Scientist: The target is pectinesterase inhibitor 11 from Arabidopsis thaliana. Its site is a mostly helical surface with an adjoining loop, mixing aromatic side chains with arginines.

The target sequence is: SSSAPRAAITSKRAINFIQASCKATTYPTVCVNSLTGYANSIQTSPRRLAETALNVTVTQAQSTKVFVWRLGRFTSLKKREIQAVKDCIEEIHDAVDRLTMSIHEVKMCGSAKGRDQFWFHMSNAQTWTSAALTNANTCSDGFAGRVMDGRVKNSVRARILNLGRGTSNALALINAFAKKY

The starting design, a 68-residue minibinder, is: MKKKSEQEKLLKEDAKEFLAIFKYLAKKGKGKAKALYEDLKKFIRRVFPPDLVEKLIKRAEEIYKKIQ

A model of the two together, with the target as the first chain:
Amino acid sequence: SSSAPRAAITSKRAINFIQASCKATTYPTVCVNSLTGYANSIQTSPRRLAETALNVTVTQAQSTKVFVWRLGRFTSLKKREIQAVKDCIEEIHDAVDRLTMSIHEVKMCGSAKGRDQFWFHMSNAQTWTSAALTNANTCSDGFAGRVMDGRVKNSVRARILNLGRGTSNALALINAFAKKY
Amino acid sequence: MKKKSEQEKLLKEDAKEFLAIFKYLAKKGKGKAKALYEDLKKFIRRVFPPDLVEKLIKRAEEIYKKIQ
């Protein structure tokens, strides 16, 4: 324990903090699995935890955006599938932008001078993250109905489910950060 | 370093899913399987990184031959 005491001790405290914080989220196992790899950069900071959760979610959103973009270029899909994919590309593009703006707002909470500045940035972070969750749901709804049933729908919805869970967890962690103000 | 490895993993999972979509569509449209296969090869060359293209085309060919 003494040969690498700070890194090992810091990681243990940070992992315990992540596990405890993730209990407040709707998808605690997803939360823990996605965040424990960043324990050293998070430490025990609620702000850095929320910021990291948003960054992980942006990576998920960007990957989903690339997937649906590629899918939209595969011209052998049904016409209604192509249209749903095109709509989803726009929705996920908006989600990436909103999550990115939320990351900025969470950072600004850390340097806020006074209650008014803090809550201005916090309210924006909450709003943009919630809006990104709506974008994910709208993409998924574009494949609704049995006429859309098939592998394409399943592939998109599986990825959107993961993105939605990440976004939901990030919002819960933002709210937990806000409660500690 | 971690982000590049995670992006690589996600890309490979997506590539596998496109092959699965191809298999599904080719089975449903048996009379169109050759045209779909030729379209898939052009698609793979167009949208995937060069270091994956040959491997993906080989896998697509294996799937197509099995459907025949």

Colleague: Every structure and binding effect here is computed, and none is measured. Each round makes substitutions in the parent, the best binder so far.

Scientist: Phe18, on the binder's first helix, rests against target Phe67, Arg70 and Leu71. Does F18V tighten or loosen the modelled complex?

Colleague: It loosens it greatly, leaving no reliable pose. Valine is probably too small to fill that space.

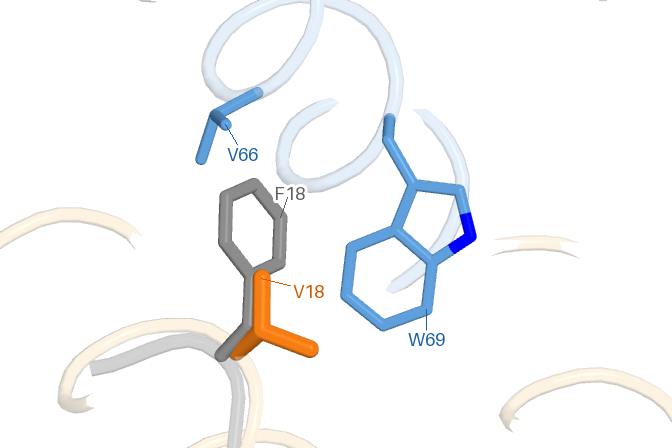
F18V near target Val66 and Trp69, with the parent overlaid on the new pose, the old side chain gray, the new orange and target residues blue. Each close-up shows one of several predicted models, with close polar atoms joined by dashes; some don't hold up in repeat predictions, and the text doesn't count them.

Scientist: Binder Leu11 grazes target Arg70, and Ile21 contacts target Arg151. Is L11W+I21V enhancing, neutral or detrimental for predicted affinity?

Colleague: Strongly detrimental, with no convincing placement. Added bulk at 11 or lost packing at 21 could be responsible.

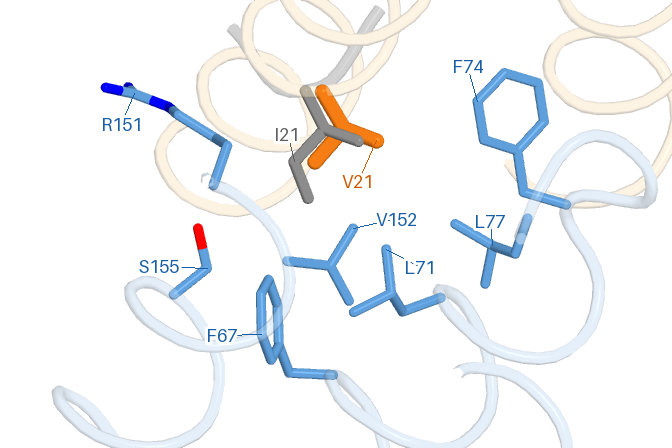
I21V among target Phe67, Leu71, Phe74 and Arg151.

Scientist: Binder Glu17 pairs with target Arg151, hydrogen-bonds to Ser155 and touches Phe67 and Arg159. How does E17W alter predicted recognition?

Colleague: It worsens sharply, and the pose becomes uncertain. A bulky, uncharged ring probably cannot replace an acid between arginines.

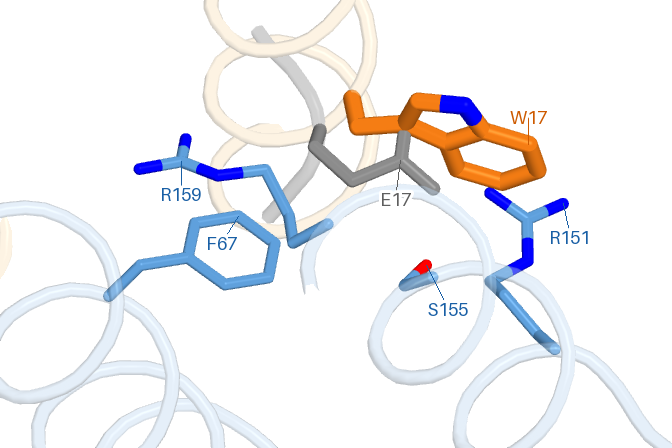
E17W with target Phe67, Arg151, Ser155 and Arg159.

Scientist: Binder Asp14 touches target Phe67 and forms a salt bridge with Arg159. Does D14Q tend to improve or spoil predicted binding?

Colleague: It tends to spoil it. Glutamine keeps Phe67 and hydrogen-bonds to target Ser63 and Arg70, but that apparently doesn't repay the lost charge pairing.

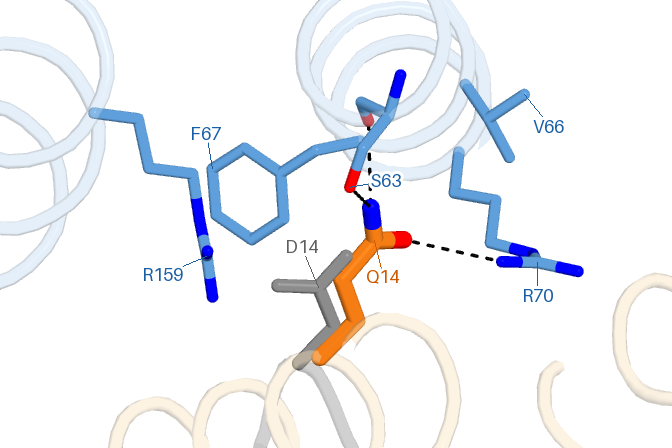
D14Q with target Ser63, Phe67, Arg70 and Arg159.

Scientist: With L11A, replacing the leucine that grazes target Arg70, does the modelled binder become less sticky?

Colleague: No, stickier, and this becomes the parent. Alanine still only grazes Arg70, but binder Asp14 switches its salt bridge from Arg159 to Arg70, while binder Phe18 and Ile21 reach target Phe74. A smaller side chain may let the helix settle differently.

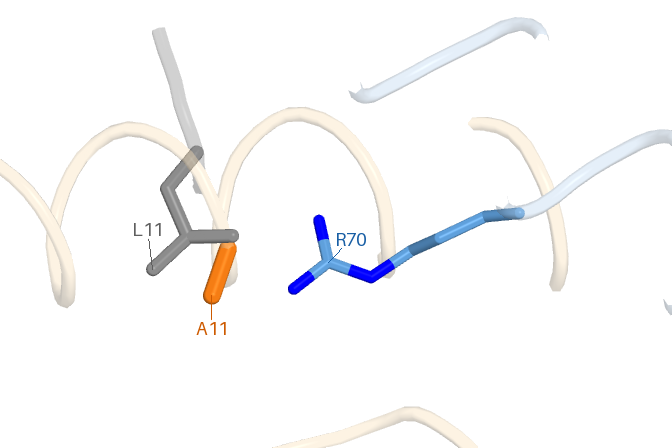
L11A beside target Arg70.

Scientist: Binder Leu25 skims target Phe74 and Ser76. Val47, on the second helix, contacts target Trp69, Arg70 and Arg73. Does L25K+V47A tighten or loosen the modelled complex?

Colleague: Neither appreciably, so the parent stays. Lys25 pairs with target Glu81 and hydrogen-bonds to Ser76's backbone. Ala47 loses its packing but keeps a backbone hydrogen bond to Arg70. Gains and losses may cancel.

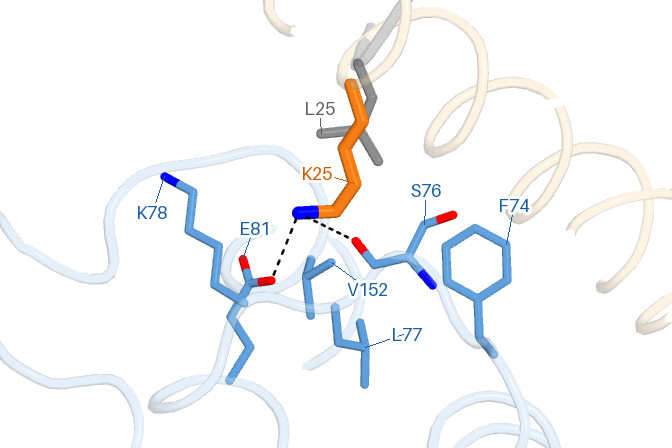
L25K with target Phe74, Ser76 and Glu81.

Scientist: Binder Phe18 now touches target Phe67, Arg70, Leu71 and Phe74, while second-helix Phe43 meets Arg70, Arg73 and Phe74. How would you classify F18I+F43L for predicted affinity?

Colleague: Enhancing, and both carry forward. Ile18 keeps Arg70, Leu43 keeps Arg73 and Phe74, and binder Asp14 regains target Arg159. Medium-sized hydrophobic side chains may fit better than the paired rings, though neither substitution can take the credit alone.

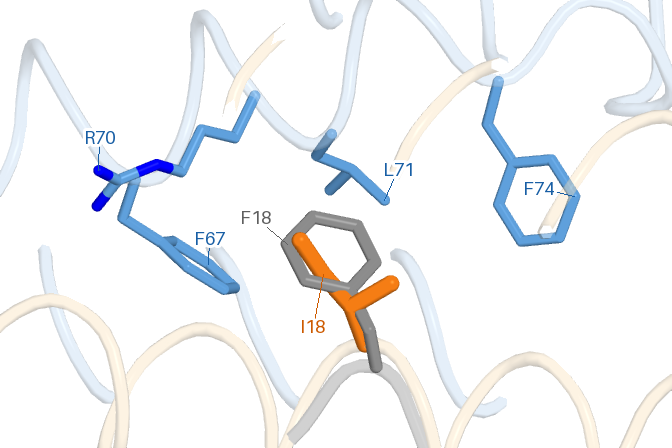
F18I with target Phe67, Arg70, Leu71 and Phe74.

Scientist: Binder Glu17 still engages target Phe67, Arg151 and Ser155. How does E17D alter predicted recognition?

Colleague: It is essentially unchanged, so glutamate stays. Aspartate touches Phe67 and pairs with target Arg159 instead, suggesting either acid can find a partner here.

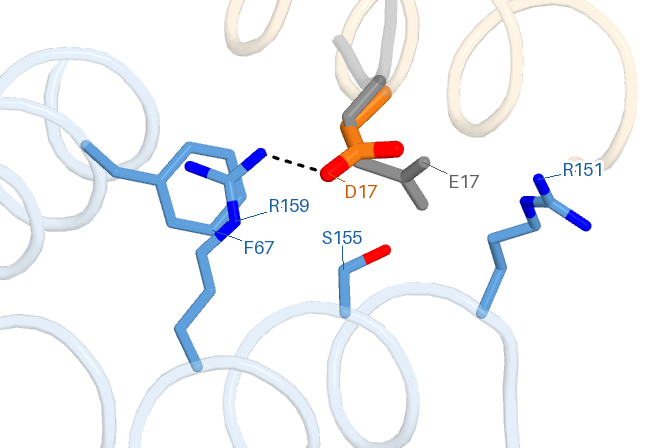
E17D with target Phe67, Arg151, Ser155 and Arg159.

Scientist: Leu10, on the binder's first helix, brushes target Arg70. Does L10I improve or spoil predicted binding?

Colleague: It seems to do neither and isn't kept. Isoleucine only brushes target Ser63 and Arg70, so this position is probably peripheral.

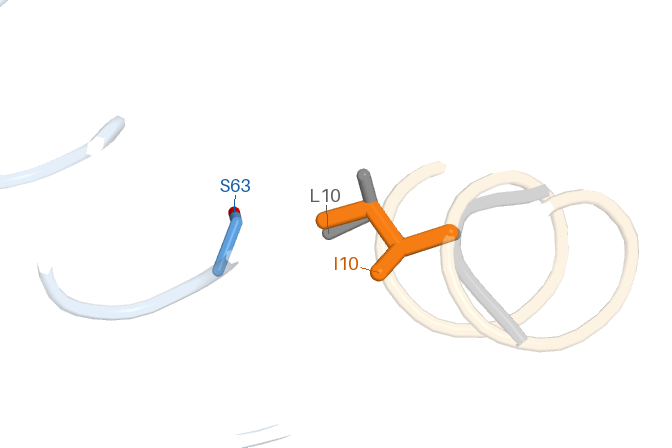
L10I beside target Ser63.

Scientist: Second-helix Asp39 touches target Phe74 and hydrogen-bonds to Thr75 and Ser76, while binder Val47 lies against Trp69, Arg70 and Arg73. With D39W+V47D, is the modelled binder less sticky?

Colleague: Yes, much less, with no dependable pose. Tryptophan may break the hydrogen bonds to the target loop, or aspartate may be costly to bury. The pair doesn't separate these effects.

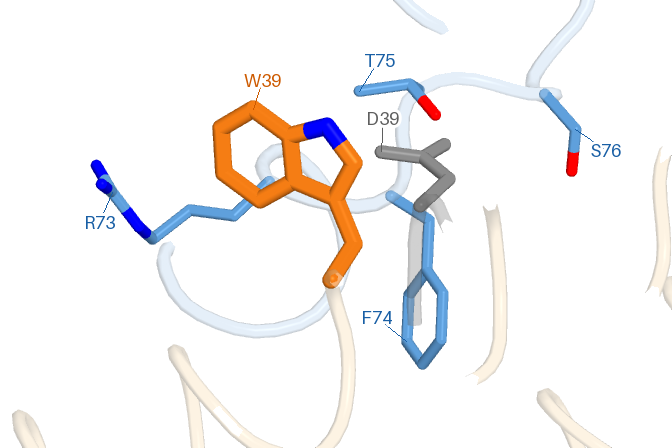
D39W with target Arg73, Phe74, Thr75 and Ser76.

Scientist: Binder Glu17 bridges to target Arg151, and second-helix Ala35 just reaches target Ser76. Does E17Y+A35Y tighten or loosen the modelled complex?

Colleague: It loosens it severely, and no clear arrangement emerges. Losing the acid would fit the E17W result, though tyrosine at 35 might also crowd the loop.

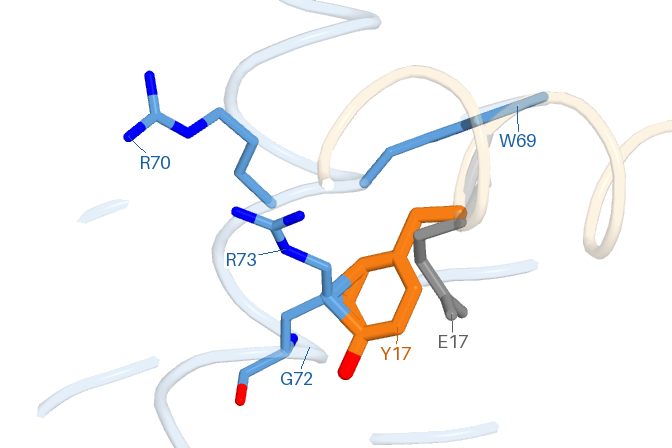
E17Y, with the parent overlaid on the new pose, near target Trp69, Arg70 and Arg73.

Scientist: Phe48, in a binder loop, leans on target Arg70. Is F48D enhancing, neutral or detrimental for predicted affinity?

Colleague: Highly detrimental. Asp48 forms a salt bridge with Arg70, but binder Asp14 loses that arginine. The new acid may merely divert an existing partner while sacrificing aromatic packing.

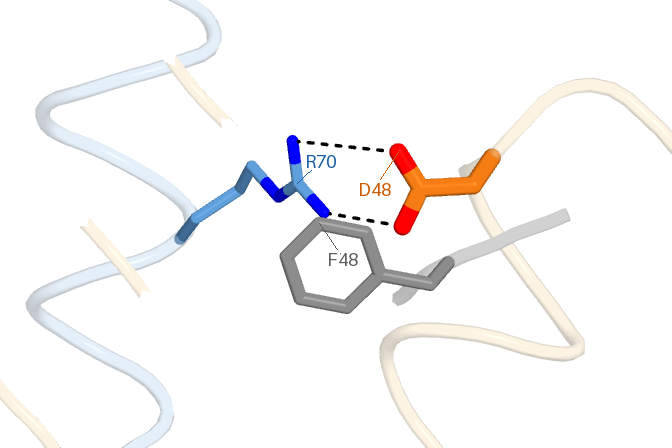
F48D beside target Arg70.

Scientist: Binder Asp14 touches target Phe67 and pairs with Arg70 and Arg159. How does D14Y alter predicted recognition?

Colleague: It worsens greatly, without a trustworthy pose. As with glutamine, the missing negative charge is the likely cause, perhaps compounded by bulk.

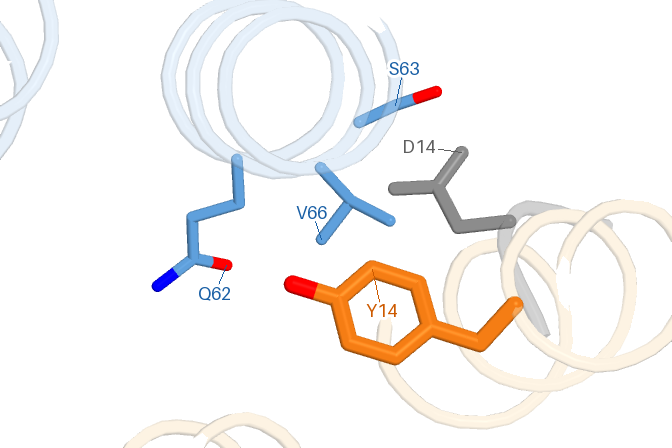
D14Y, with the parent overlaid on the new pose, near target Gln62, Ser63 and Val66.

Scientist: Binder Leu43 sits against target Arg73 and Phe74. Does L43E improve or spoil predicted binding?

Colleague: It spoils it badly, leaving the placement unresolved. Despite the nearby arginine, this spot probably needs a nonpolar surface.

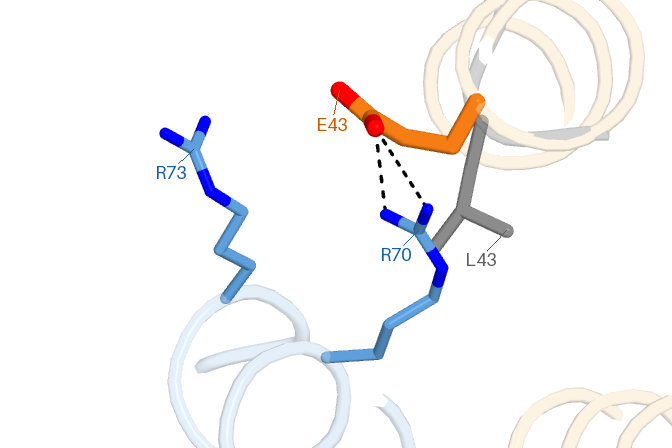
L43E, with the parent overlaid on the new pose, near target Arg70 and Arg73.

Scientist: With L43M, replacing that same leucine against target Arg73 and Phe74, is the modelled binder less sticky?

Colleague: No, about equally sticky, and leucine stays. Methionine keeps Arg73, while binder Leu36 picks up Phe74. Hydrophobic character seems to matter more than exact shape.

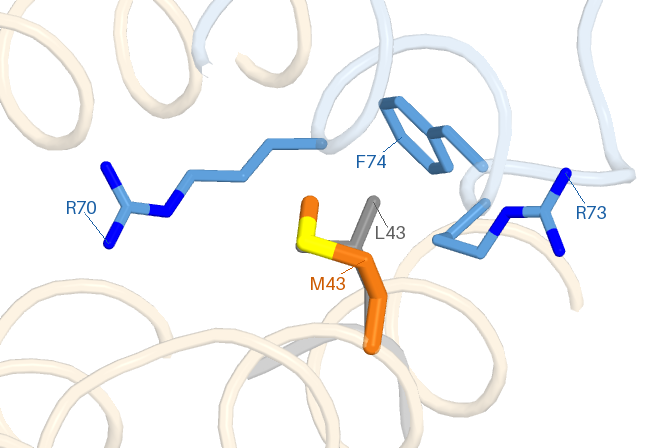
L43M with target Arg70, Arg73 and Phe74.

Scientist: Tyr24, on the binder's first helix, covers target Gly150 and Arg151. Does Y24A tighten or loosen the modelled complex?

Colleague: Neither noticeably, so tyrosine stays. Alanine still touches Arg151, suggesting the ring adds little.

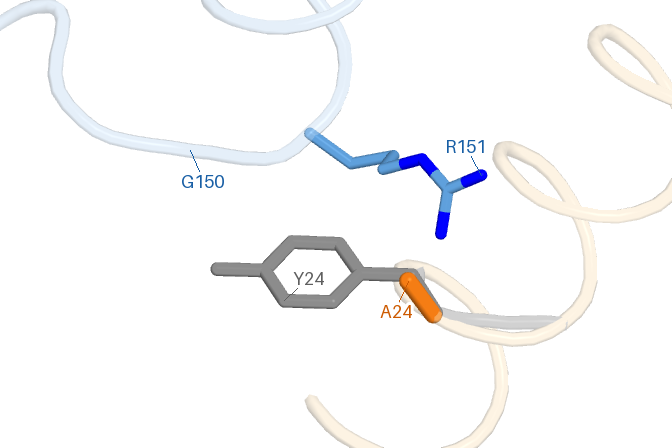
Y24A with target Gly150 and Arg151.

Scientist: Binder Ala11 grazes target Arg70, and binder Phe48 rests on it. How would you classify A11Y+F48P for predicted affinity?

Colleague: Very detrimental, with no credible pose. Tyrosine restores bulk where trimming helps, and proline removes a ring and constrains the loop. Either could explain it.

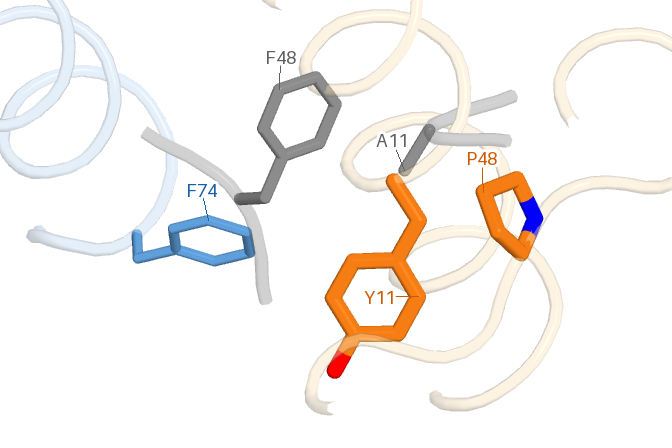
A11Y+F48P, with the parent overlaid on the new pose, near target Phe74.

Scientist: Binder Val47 contacts target Trp69, Arg70 and Arg73. How does V47A alone alter predicted recognition?

Colleague: It improves, and the substitution is kept. Alanine gives up Arg73 but retains the other packing and its backbone hydrogen bond to Arg70, while binder Leu36 shifts from target Ser76 to Phe74. The helix may seat more comfortably, though the contacts don't settle why. The neutral round containing V47A also includes L25K and has a different parent.

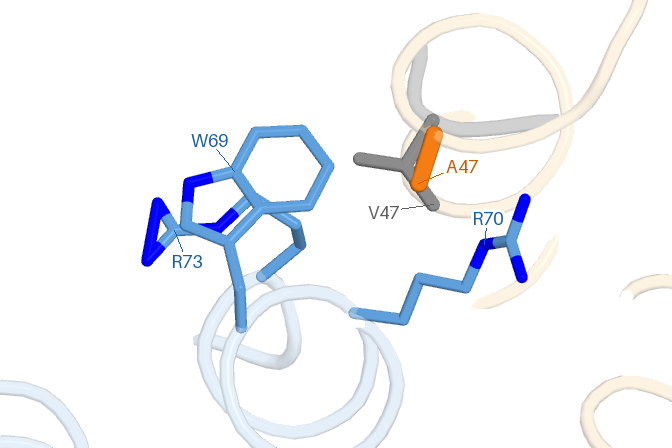
V47A with target Trp69, Arg70 and Arg73.

Scientist: Which design is best overall?

Colleague: The one carrying L11A+F18I+F43L+V47A, which is predicted to be far better than the start and has a confidently modelled interface.

Its sequence is: MKKKSEQEKLAKEDAKEILAIFKYLAKKGKGKAKALYEDLKKLIRRAFPPDLVEKLIKRAEEIYKKIQ

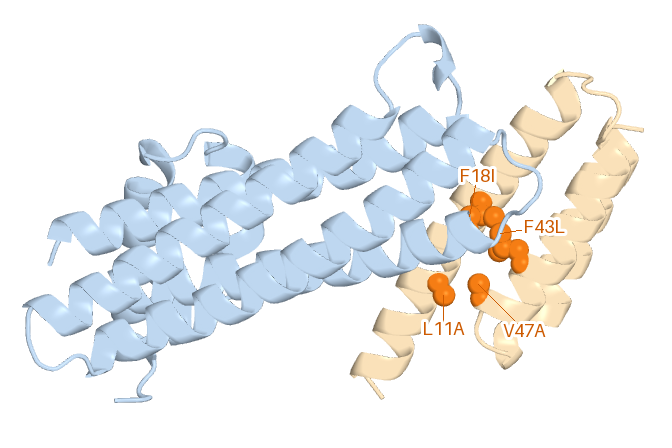
The whole final complex, with the target pale blue, the binder pale orange and the side chains of L11A+F18I+F43L+V47A as orange spheres.

Scientist: What does this target want from a binder?

Colleague: The predictions favor acids at binder positions 14 and 17, facing target Arg70, Arg151 and Arg159. They favor hydrophobic side chains along the target surface from Phe67 to Phe74: binder Ile18 together with leucine or methionine at 43, supported by Ile21, Leu36, Leu40 and Phe48. Binder Asp39 hydrogen-bonds to the target loop, though its contribution isn't isolated. Alanine suits positions 11 and 47, while 10 and 24 tolerate the substitutions tried.

They disfavor removing the charge at 14, putting a large ring at 17, shrinking 18 to valine and, less certainly, adding bulk at 11. They also disfavor acids at 43 and 48, where even this arginine-rich site appears to want nonpolar packing.